# An antibody Fv against translation initiation factor 2 subunit beta

The surface our antibody covers is part helix and part loop, with charged side chains scattered among hydrophobic ones and cysteines. It belongs to our target, translation initiation factor 2 subunit beta. Every structure and outcome here comes from computation, and none from experiment.

Here is the target: MSEDYEKLLDRALEQVPKAVLESSRFQIPEAEVAIVGNRTILRNFRSIASALNREPEHLIKYLLRELGVAGNIEGTQAVFQGKFLNTAVDERIRRYVEEFVLCRECGKPDTRLERRERFYILRCEACGARASMRSV

And here is the starting Fv: VH: QVQLRESGPGLVKPSQTLSLTCTVSGDSVSEGKRTWNWIRQRPGRGLEWIGYILSSGITKYNPSLRSRIAISLETAKNQLSLRLSSVSAADTAIYYCARQRSEFVGLIRVSFFDFWGQGTLVTVSS VL: DIQMTQSPSSLSASVGDRVTITCRASHNIDIFLNWYQQKPGKAPKLLIYAASTLQSGVPSRFSGSGSRTDFTLTISSLQPEDFAAYYCQQSDGLPYTFGQGTRLEIK

Structure prediction before any mutation:
């Protein structure tokens, strides 16, 4: 009886394709900036946050700290009180990804940041790893 | 200087389990920014990826071999191991271990095998 | 699985020649392609990653180009130590897959 069940299960599993392609592709969206007076507008800010699966509030806090300026989110954009080229913003976003997005175990970006009272938990959806992280 | 060295029996009988060890020096198998791989080279078939293991013990295997593979870490000895069950002549190959790293090229995250062991020949014969 | 096809499968060339080896992927793999050199009895050695980025310590006569499905490894002026087998490898998806290899022989 259990042997017949196992044989039936084996046949059902044989109907599943044996090779499933797992993508390892990852690219950070390029920053789209406009300089208006003494301010920098990051036009695709929310799109970047969404592509990284991160809360806009967490990402902007990091960028303001790393750029050393004040600023805020306005709609889909981020506004920085200072003049920054897209390459300077790209570099800070890359640093953010290395610190807060990439899994420490498998290096994949498929991660979530779960807030706790005084720290965050980085949870990898690709390999299941978890790590505690400092706040920004 | 990073070095990897495979070891194990050179001859295995059909239907038995092939068991290999890779010893790592100059790096740590418990370091989270590396991935440790097994790759084999069969006569006339070129290179074939077998699978990898993370420092956490999480594994990914080539679907063509998945039912017969077990990869594990022995962190105290700074080693990884490969077990391949139910071998046949088709499993005769040179077996390599390799370190995988990732880095950014611009905004794109890429991976590659930057250090390989010398390889060990395993022959499956009665 | 992503199939990787190299051309030619073997090639004879003289020292000083310019050599070109091609690699074609069955799927768009963007720039997720690596090149390895393997001398007889030795392990593969990484030459190029991300289609065109030269690994540290690799001579500048080696270069890579291409994206999506068509990739090229070029040796601008062949040296005696370059006679080896060459393999492309995609890192876009699992399982990782290799080309069947190109054997570069002296002649």
């Amino acid at each position: 009886m259990s042997e017949d069940y196992e044989k039936l299960l084996d046949r059902a599993l044989e109907q599943v394709p044996k090779a499933v392609l797992e993508s390892s592709r990852f690219q950070i969206p390029e920053a789209e900036v406009a300089i208006v007076g003494n301010r920098t507008i990051l036009r695709n800010f929310r799109s970047i946050a969404s592509a990284l699966n991160r809360e806009p509030e967490h990402l902007i806090k990091y960028l303001l700290r790393e750029l050393g300026v004040a600023g805020n989110i306005e709609g889909t954009q981020a506004v920085f009180q200072g003049k920054f080229l897209n390459t300077a913003v790209d570099e800070r976003i890359r640093r953010y990804v290395e610190e807060f997005v990439l899994c420490r175990e498998c290096g994949k970006p498929d991660t979530r940041l779960e807030r706790r009272e005084r720290f965050y938990i980085l949870r990898c959806e690709a390999c299941g790893a978890r790590a505690s992280m400092r706040s920004v | 200087q990073v070095q990897l060295r495979e070891s194990g029996p050179g001859l295995v009988k059909p239907s038995q389990t092939l068991s290999l060890t890779c010893t790592v020096s100059g790096d740590s198998v418990s370091e989270g920014k590396r991935t440790w791989n097994w790759i084999r080279q069969r006569p006339g078939r070129g290179l074939e990826w077998i699978g990898y293991i993370l420092s956490s013990g999480i594994t990914k295997y080539n679907p063509s071999l998945r039912s017969r593979i077990a990869i594990s870490l022995e962190t105290a000895k700074n080693q990884l191991s490969l077990r391949l069950s139910s071998v046949s002549a088709a499993d005769t190959a040179i077996y390599y271990c390799a370190r995988q790293r990732s880095e950014f090229v611009g905004l794109i995250r890429v991976s590659f095998f930057d250090f390989w062991g010398q390889g060990t020949l395993v022959t499956v014969s009665s | 699985d992503i199939q990787m096809t190299q051309s030619p499968s073997s090639l004879s060339a003289s020292v000083g020649d310019r050599v070109t080896i091609t690699c074609r992927a069955s799927h768009n793999i963007d720039i997720f392609l690596n090149w390895y050199q393997q001398k007889p009895g030795k392990a593969p050695k990484l030459l190029i990653y991300a289609a065109s980025t030269l690994q540290s310590g690799v001579p500048s006569r080696f270069s890579g180009s291409g994206s999506r499905t068509d990739f090229t490894l070029t040796i601008s002026s062949l040296q005696p130590e370059d006679f080896a087998a060459y393999y492309c490898q995609q890192s876009d998806g699992l399982p990782y897959t290799f080309g069947q290899g190109t054997r570069l022989e002296i002649k």

Numbering runs sequentially along each chain, without an antibody numbering scheme. We compare each variant with the template, meaning the best design so far.

## CDR-H3 and its surroundings

Engineered into the starting template, heavy-chain T35A and L107N are predicted to loosen binding. Heavy-chain position 35 has no steady contact either way. The leucine rests against target I28, E30 and D90. Asparagine stays on I28 and adds hydrogen bonds to its backbone and to target R94, but leaves E30 and D90. The polar gains may not repay the lost packing.

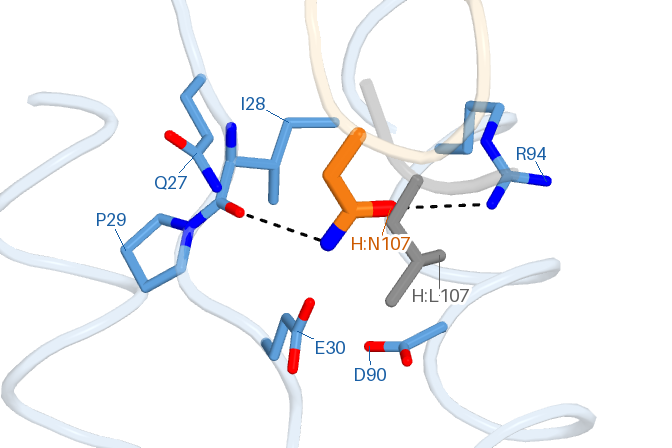
Heavy-chain L107N near target I28, E30, D90 and R94, with the old side chain gray, the new one orange and the target blue. Here and below, any dashes link polar atoms that lie close in one sampled model; the discussion ignores those that don't recur across predictions.

Heavy-chain K33E with F104E presumably makes the binder far inferior to the template. The lysine only grazes target R104, but the phenylalanine nestles among target F26, I28, R94, V97 and E98. The variant has no reliable pose, so we can only infer that a carboxylate is unwelcome in this largely hydrophobic site with an acid at its edge.

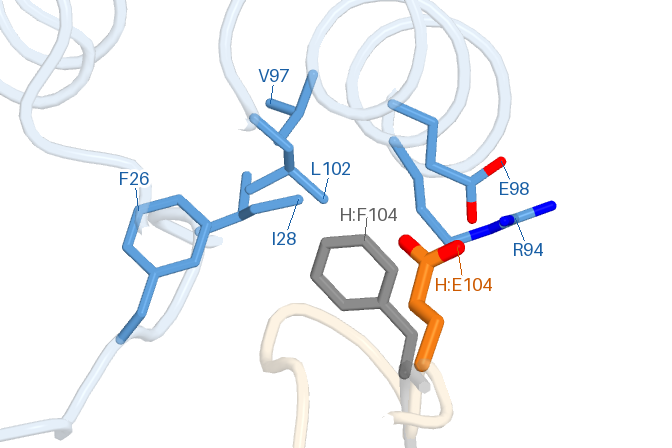
Heavy-chain F104E, laid onto the template's pose, among target F26, I28, R94, V97 and E98.

Set against the template, the heavy-chain S55K, F104S, G106S and L107G variant has far inferior predicted binding. It cannot be placed with confidence. Heavy-chain S55 and G106 merely brush target E105 and R94, so the likelier cost is stripping away the phenylalanine and leucine that share target I28.

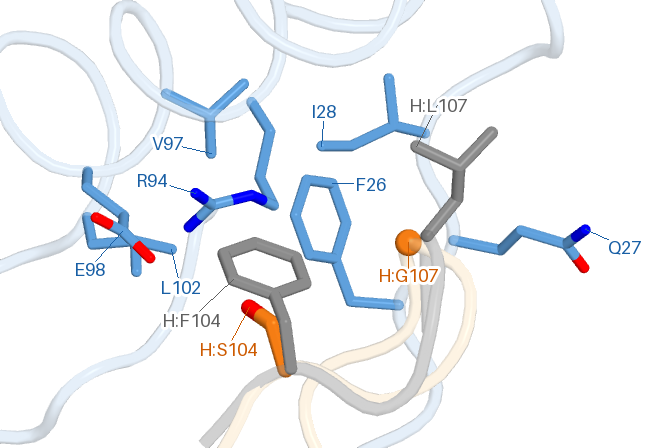
Heavy-chain F104S and L107G, laid onto the template's pose, near target F26, I28 and V97.

Following heavy-chain S55L and light-chain F32R, the Fv is expected to bind much more weakly. Its placement becomes uncertain. The serine has little contact to lose, whereas the phenylalanine lies against target R25. Aromatic rings make good partners for arginine, and a second arginine could repel it.

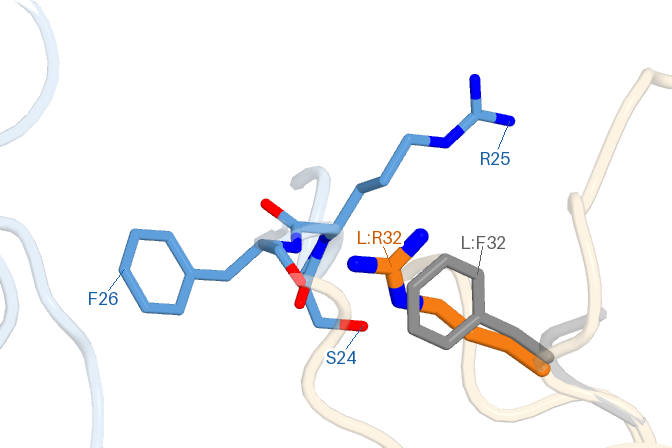
Light-chain F32R, laid onto the template's pose, beside target R25.

Introducing heavy-chain L107F and light-chain L94V loosens modelled binding sharply. Both keep their partners: target I28, E30 and D90 for the first, E22 for the second. Heavy-chain R109 even gains a hydrogen bond to the backbone of target G107. But heavy-chain F104 loses target R94 and E98, so perhaps the larger ring unsettles its neighbor.

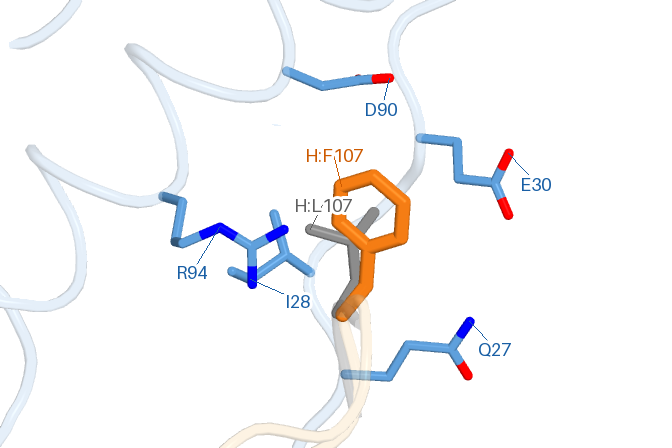
Heavy-chain L107F near target I28, E30, D90 and R94, with the template laid onto the new pose.

## The edges of the interface

Heavy-chain K33G with L54I presumably makes a binder superior to the template. Where lysine skims target R104, glycine forms backbone hydrogen bonds with R104 and E105. Isoleucine sits on target C106 just as leucine does. Shedding a long, positive side chain beside an arginine may let the backbones meet, although neither mutation is tested alone. Both go into the template.

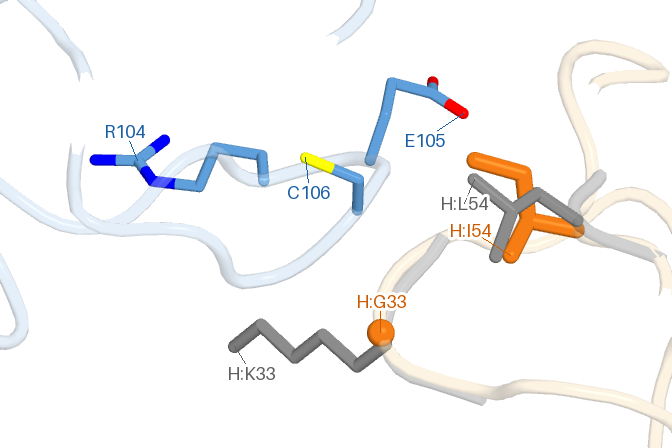
Heavy-chain L54I and K33G beside target R104, E105 and C106, with the previous template laid onto the new pose.

We set heavy-chain I108A plus light-chain D92F against this template, and computed binding is far inferior. No dependable pose emerges. The isoleucine leans on target Q27, while the aspartate forms a salt bridge with target R25 and backbone hydrogen bonds with S24. Alanine offers less surface, and phenylalanine cannot supply the charge.

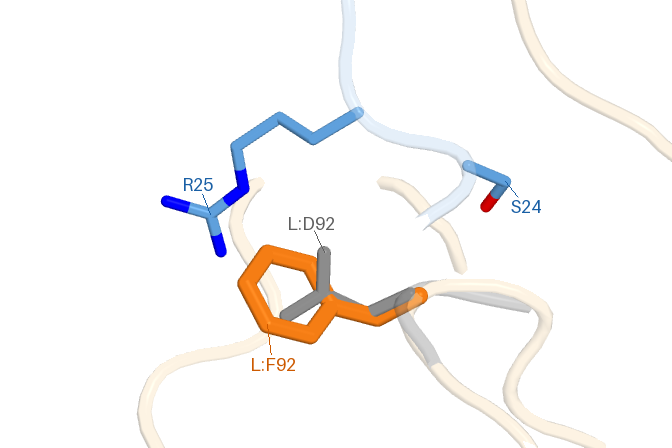
Light-chain D92F, laid onto the template's pose, near target S24 and R25.

Following heavy-chain K60H and I108V, the Fv is predicted to bind more weakly. The lysine's salt bridge with target E22 gives way to glancing contact with L21 and E22, as suits a shorter, mostly neutral histidine. Valine still reaches target Q27, so the lost charge pair is the more visible cost.

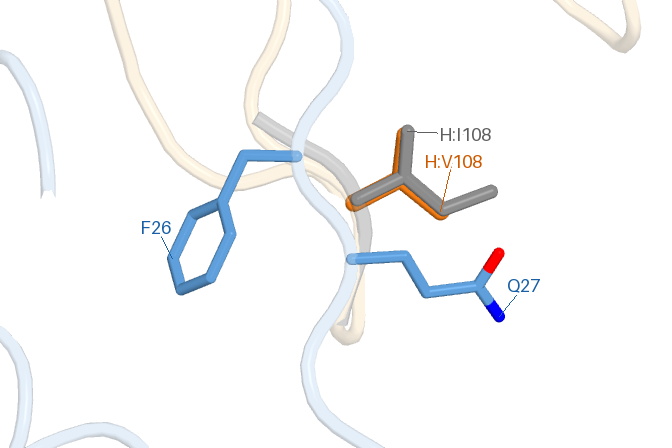
Heavy-chain I108V beside target F26 and Q27.

Built into the template, light-chain D92L and G93D are expected to loosen binding greatly. The complex has no trustworthy arrangement. Again the partner of target R25 is gone, and an acid next door does not rescue it. That acid replaces a glycine lying lightly along target E22, S23 and S24, and might be repelled by E22.

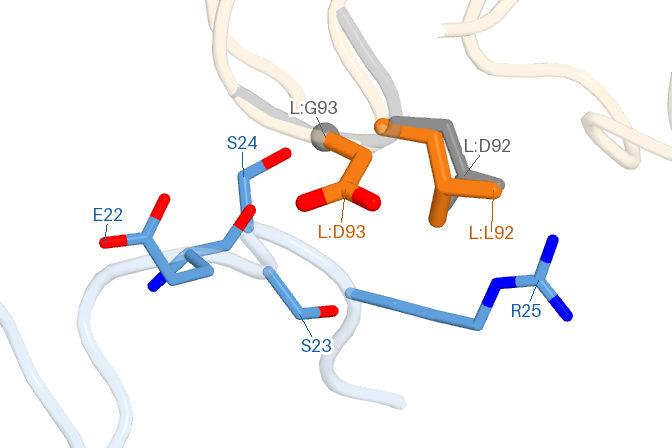
Light-chain D92L and G93D, laid onto the template's pose, along target E22 to R25.

## Between target F26 and the cysteine loop

Together, heavy-chain I54L, I58R, L107N and R109Y presumably leave the binder far inferior to the template. The original residues touch, respectively, target C106, C127, the patch around I28, and F26 with L102. With no convincing pose, we cannot apportion blame, though two hydrophobic contacts are handed to polar side chains at once.

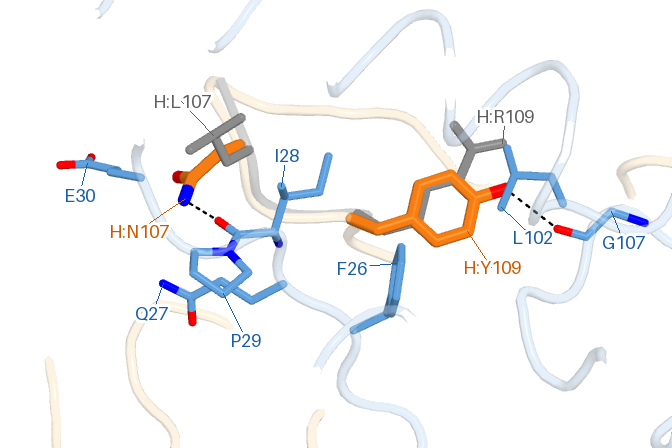
Heavy-chain L107N and R109Y near target F26, I28, E30, L102 and G107.

The variant with heavy-chain T35D, S102R and R109Y and light-chain G93V is set against the template, and its predicted binding is superior. The pose shifts. Tyrosine keeps the old arginine's backbone bond to target F26 and its packing on F26 and L102, and adds a hydrogen bond to the backbone of target G107. The new arginine reaches the backbone of target C106, where serine had no steady contact. Aspartate grazes C106, and valine settles on target K18.

Heavy-chain F104 loses touch with target L102, but a better grip on the cysteine loop plausibly outweighs that. R109Y also appears in the previous variant, so its companions matter. All four mutations are carried forward.

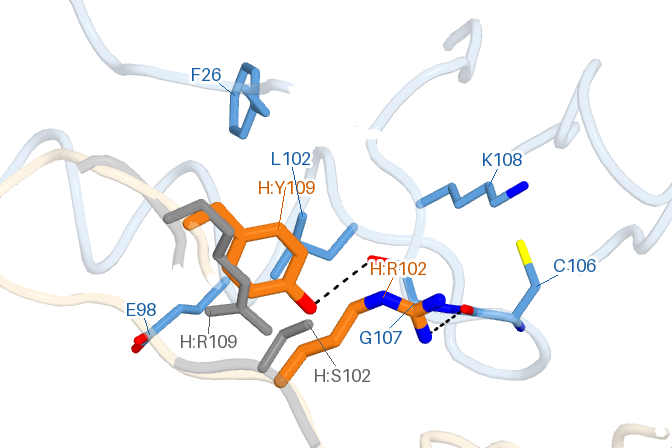
Heavy-chain R109Y and S102R near target F26, L102, C106 and G107.

Following heavy-chain Y109E and light-chain L94P, modelled binding is much weaker, and the pose is unresolved. Glutamate puts a negative charge where the ring covers target F26 and L102. The leucine by now scarcely meets target E22, but proline could distort its loop.

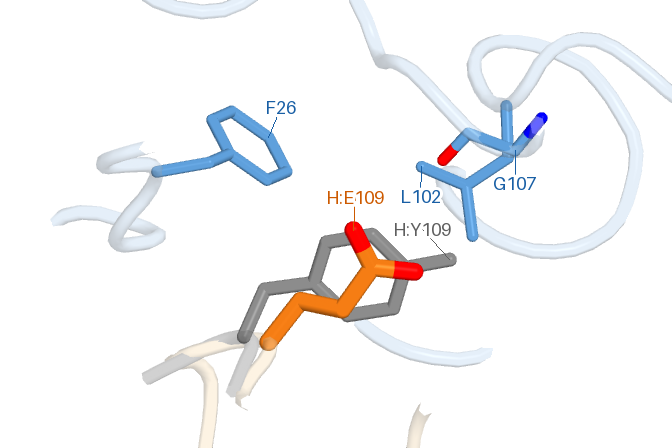
Heavy-chain Y109E, laid onto the template's pose, near target F26, L102 and G107.

Engineered into the template, heavy-chain Y52F and L107T loosen predicted binding. Without its hydroxyl, the aromatic residue loses a faint contact with target K108. Threonine holds target I28 and hydrogen-bonds to Q27 but, like asparagine earlier, gives up E30 and D90. The salt bridge to target E22 and a backbone bond to S24 also disappear, so the cost may be spread out.

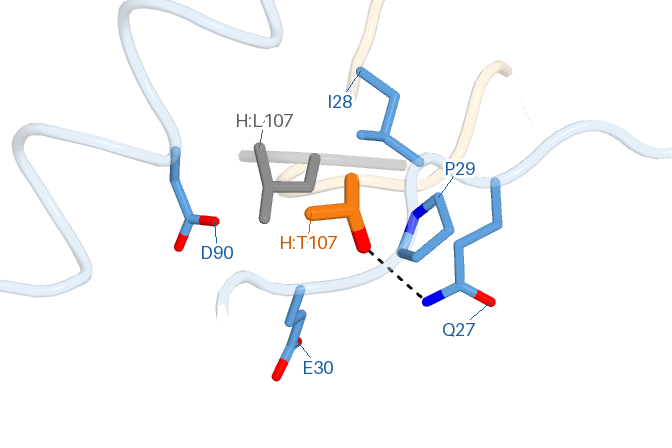
Heavy-chain L107T near target Q27, I28, E30 and D90.

## The heavy-chain loops and CDR-L1

Heavy-chain G33A with E103K presumably makes the binder superior to the template. Alanine keeps the backbone bond to target E105 but drops the one to R104. Neither glutamate nor lysine steadily touches the target, and light-chain S91 and D92 lose hydrogen bonds to target S24. The contacts do not explain this gain. Both mutations join the template.

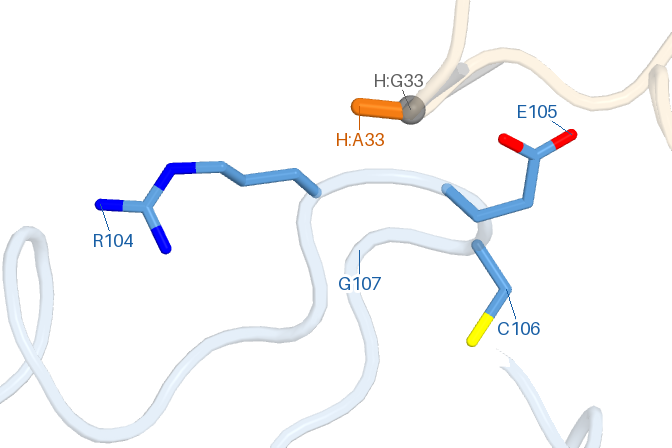
Heavy-chain G33A beside target R104 to G107, with the previous template laid onto the new pose.

Compared with the template, the heavy-chain A33Y, L107F, I108T and Y109Q variant shows far inferior computed binding. The new tyrosine adds contacts with target C103, R104 and G107, and phenylalanine keeps leucine's partners. But threonine hardly reaches target Q27, and glutamine keeps its hydrogen bonds while losing packing on target L102 and G107. Heavy-chain I54 leaves target C106, and heavy-chain F104 trades target V97 and E98 for L102. As in the earlier L107F variant, that central ring seems disturbed.

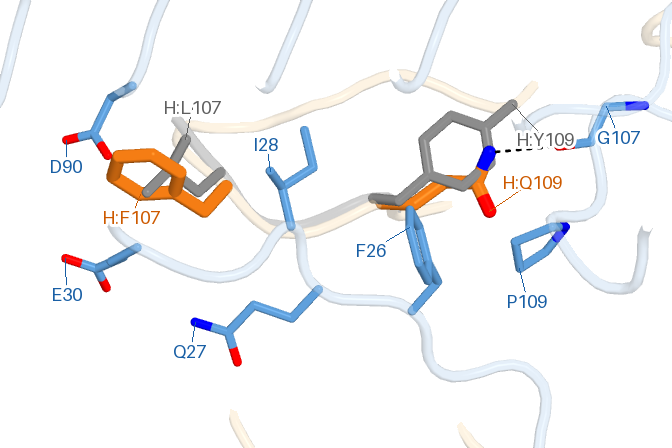
Heavy-chain L107F and Y109Q near target F26, I28, D90 and G107, with the template laid onto the new pose.

Following heavy-chain Y52L and F104N, the Fv is expected to bind far more weakly. Leucine cannot make tyrosine's hydrogen bond to target K108, and asparagine leaves the phenylalanine's site nearly empty, just brushing target R94. The pose shifts, and heavy-chain Y109 loses target G107. New salt bridges to target K108 and R25 apparently cannot compensate.

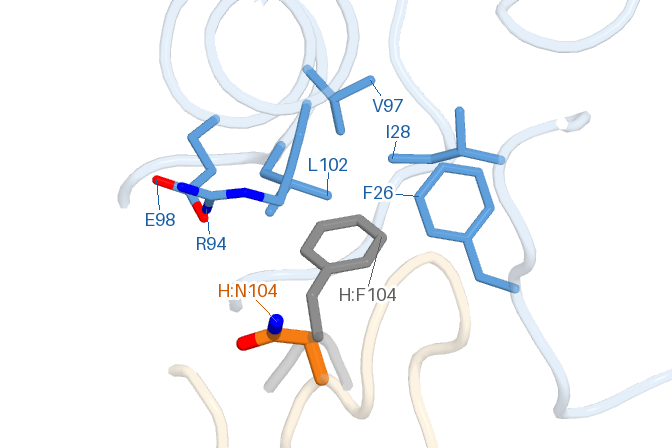
Heavy-chain F104N among target F26, I28, R94, V97 and E98.

Added to the template, heavy-chain S55D and light-chain N28F are predicted to loosen binding markedly. Serine's hydrogen bond to target E105 becomes an encounter between two acids. The light-chain residue exchanges its backbone bond to target R25 for one to K18 and packs against target L13 and E14. Meanwhile, heavy-chain I54 and R102 both lose target C106. Repulsion may be pushing the cysteine loop away, despite new salt bridges elsewhere.

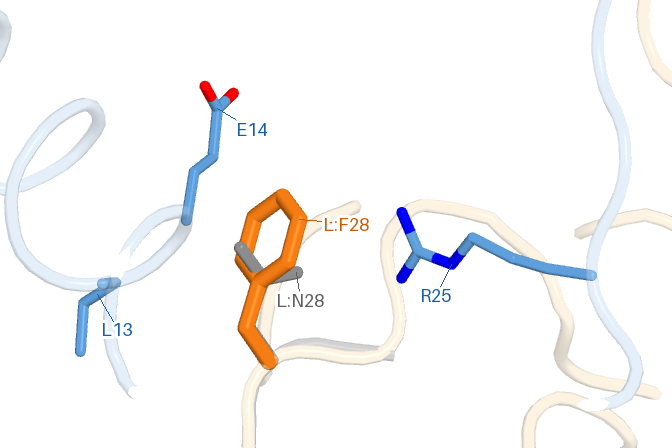
Light-chain N28F near target L13, E14 and R25, with the template laid onto the new pose.

## The whole interface

The best design carries heavy-chain K33A, T35D, L54I, S102R, E103K and R109Y, and light-chain G93V. Its modelled interface is confident, and its predicted binding is far better than at the start.

Its sequence is: VH: QVQLRESGPGLVKPSQTLSLTCTVSGDSVSEGARDWNWIRQRPGRGLEWIGYIISSGITKYNPSLRSRIAISLETAKNQLSLRLSSVSAADTAIYYCARQRRKFVGLIYVSFFDFWGQGTLVTVSS VL: DIQMTQSPSSLSASVGDRVTITCRASHNIDIFLNWYQQKPGKAPKLLIYAASTLQSGVPSRFSGSGSRTDFTLTISSLQPEDFAAYYCQQSDVLPYTFGQGTRLEIK

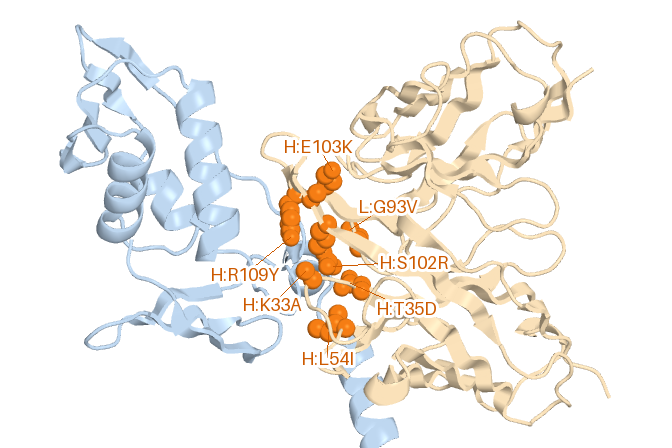
The final complex, with the target pale blue, the binder pale orange and side chains that differ from the start as orange spheres.

So what does this target want? Since mutations always come in groups, individual preferences are inferences. At the center, the predictions favor hydrophobic CDR-H3 side chains: heavy-chain F104 among target F26, I28 and V97, heavy-chain L107 on target I28, and heavy-chain I108 on target Q27. Heavy-chain Y109 combines packing on target F26 and L102 with a hydrogen bond to G107.

Along the cysteine loop, they favor a small residue at heavy-chain 33, aliphatic ones at 54 and 58, hydroxyls at 52 and 55, and an arginine at 102 that reaches the target's backbone. Around target R25, they favor light-chain N28, the ring of F32 and the charge of D92.

They disfavor small or polar replacements for heavy-chain F104 and L107, a larger ring at heavy-chain 107, an acid facing target E105, and losing the acid that pairs with target R25.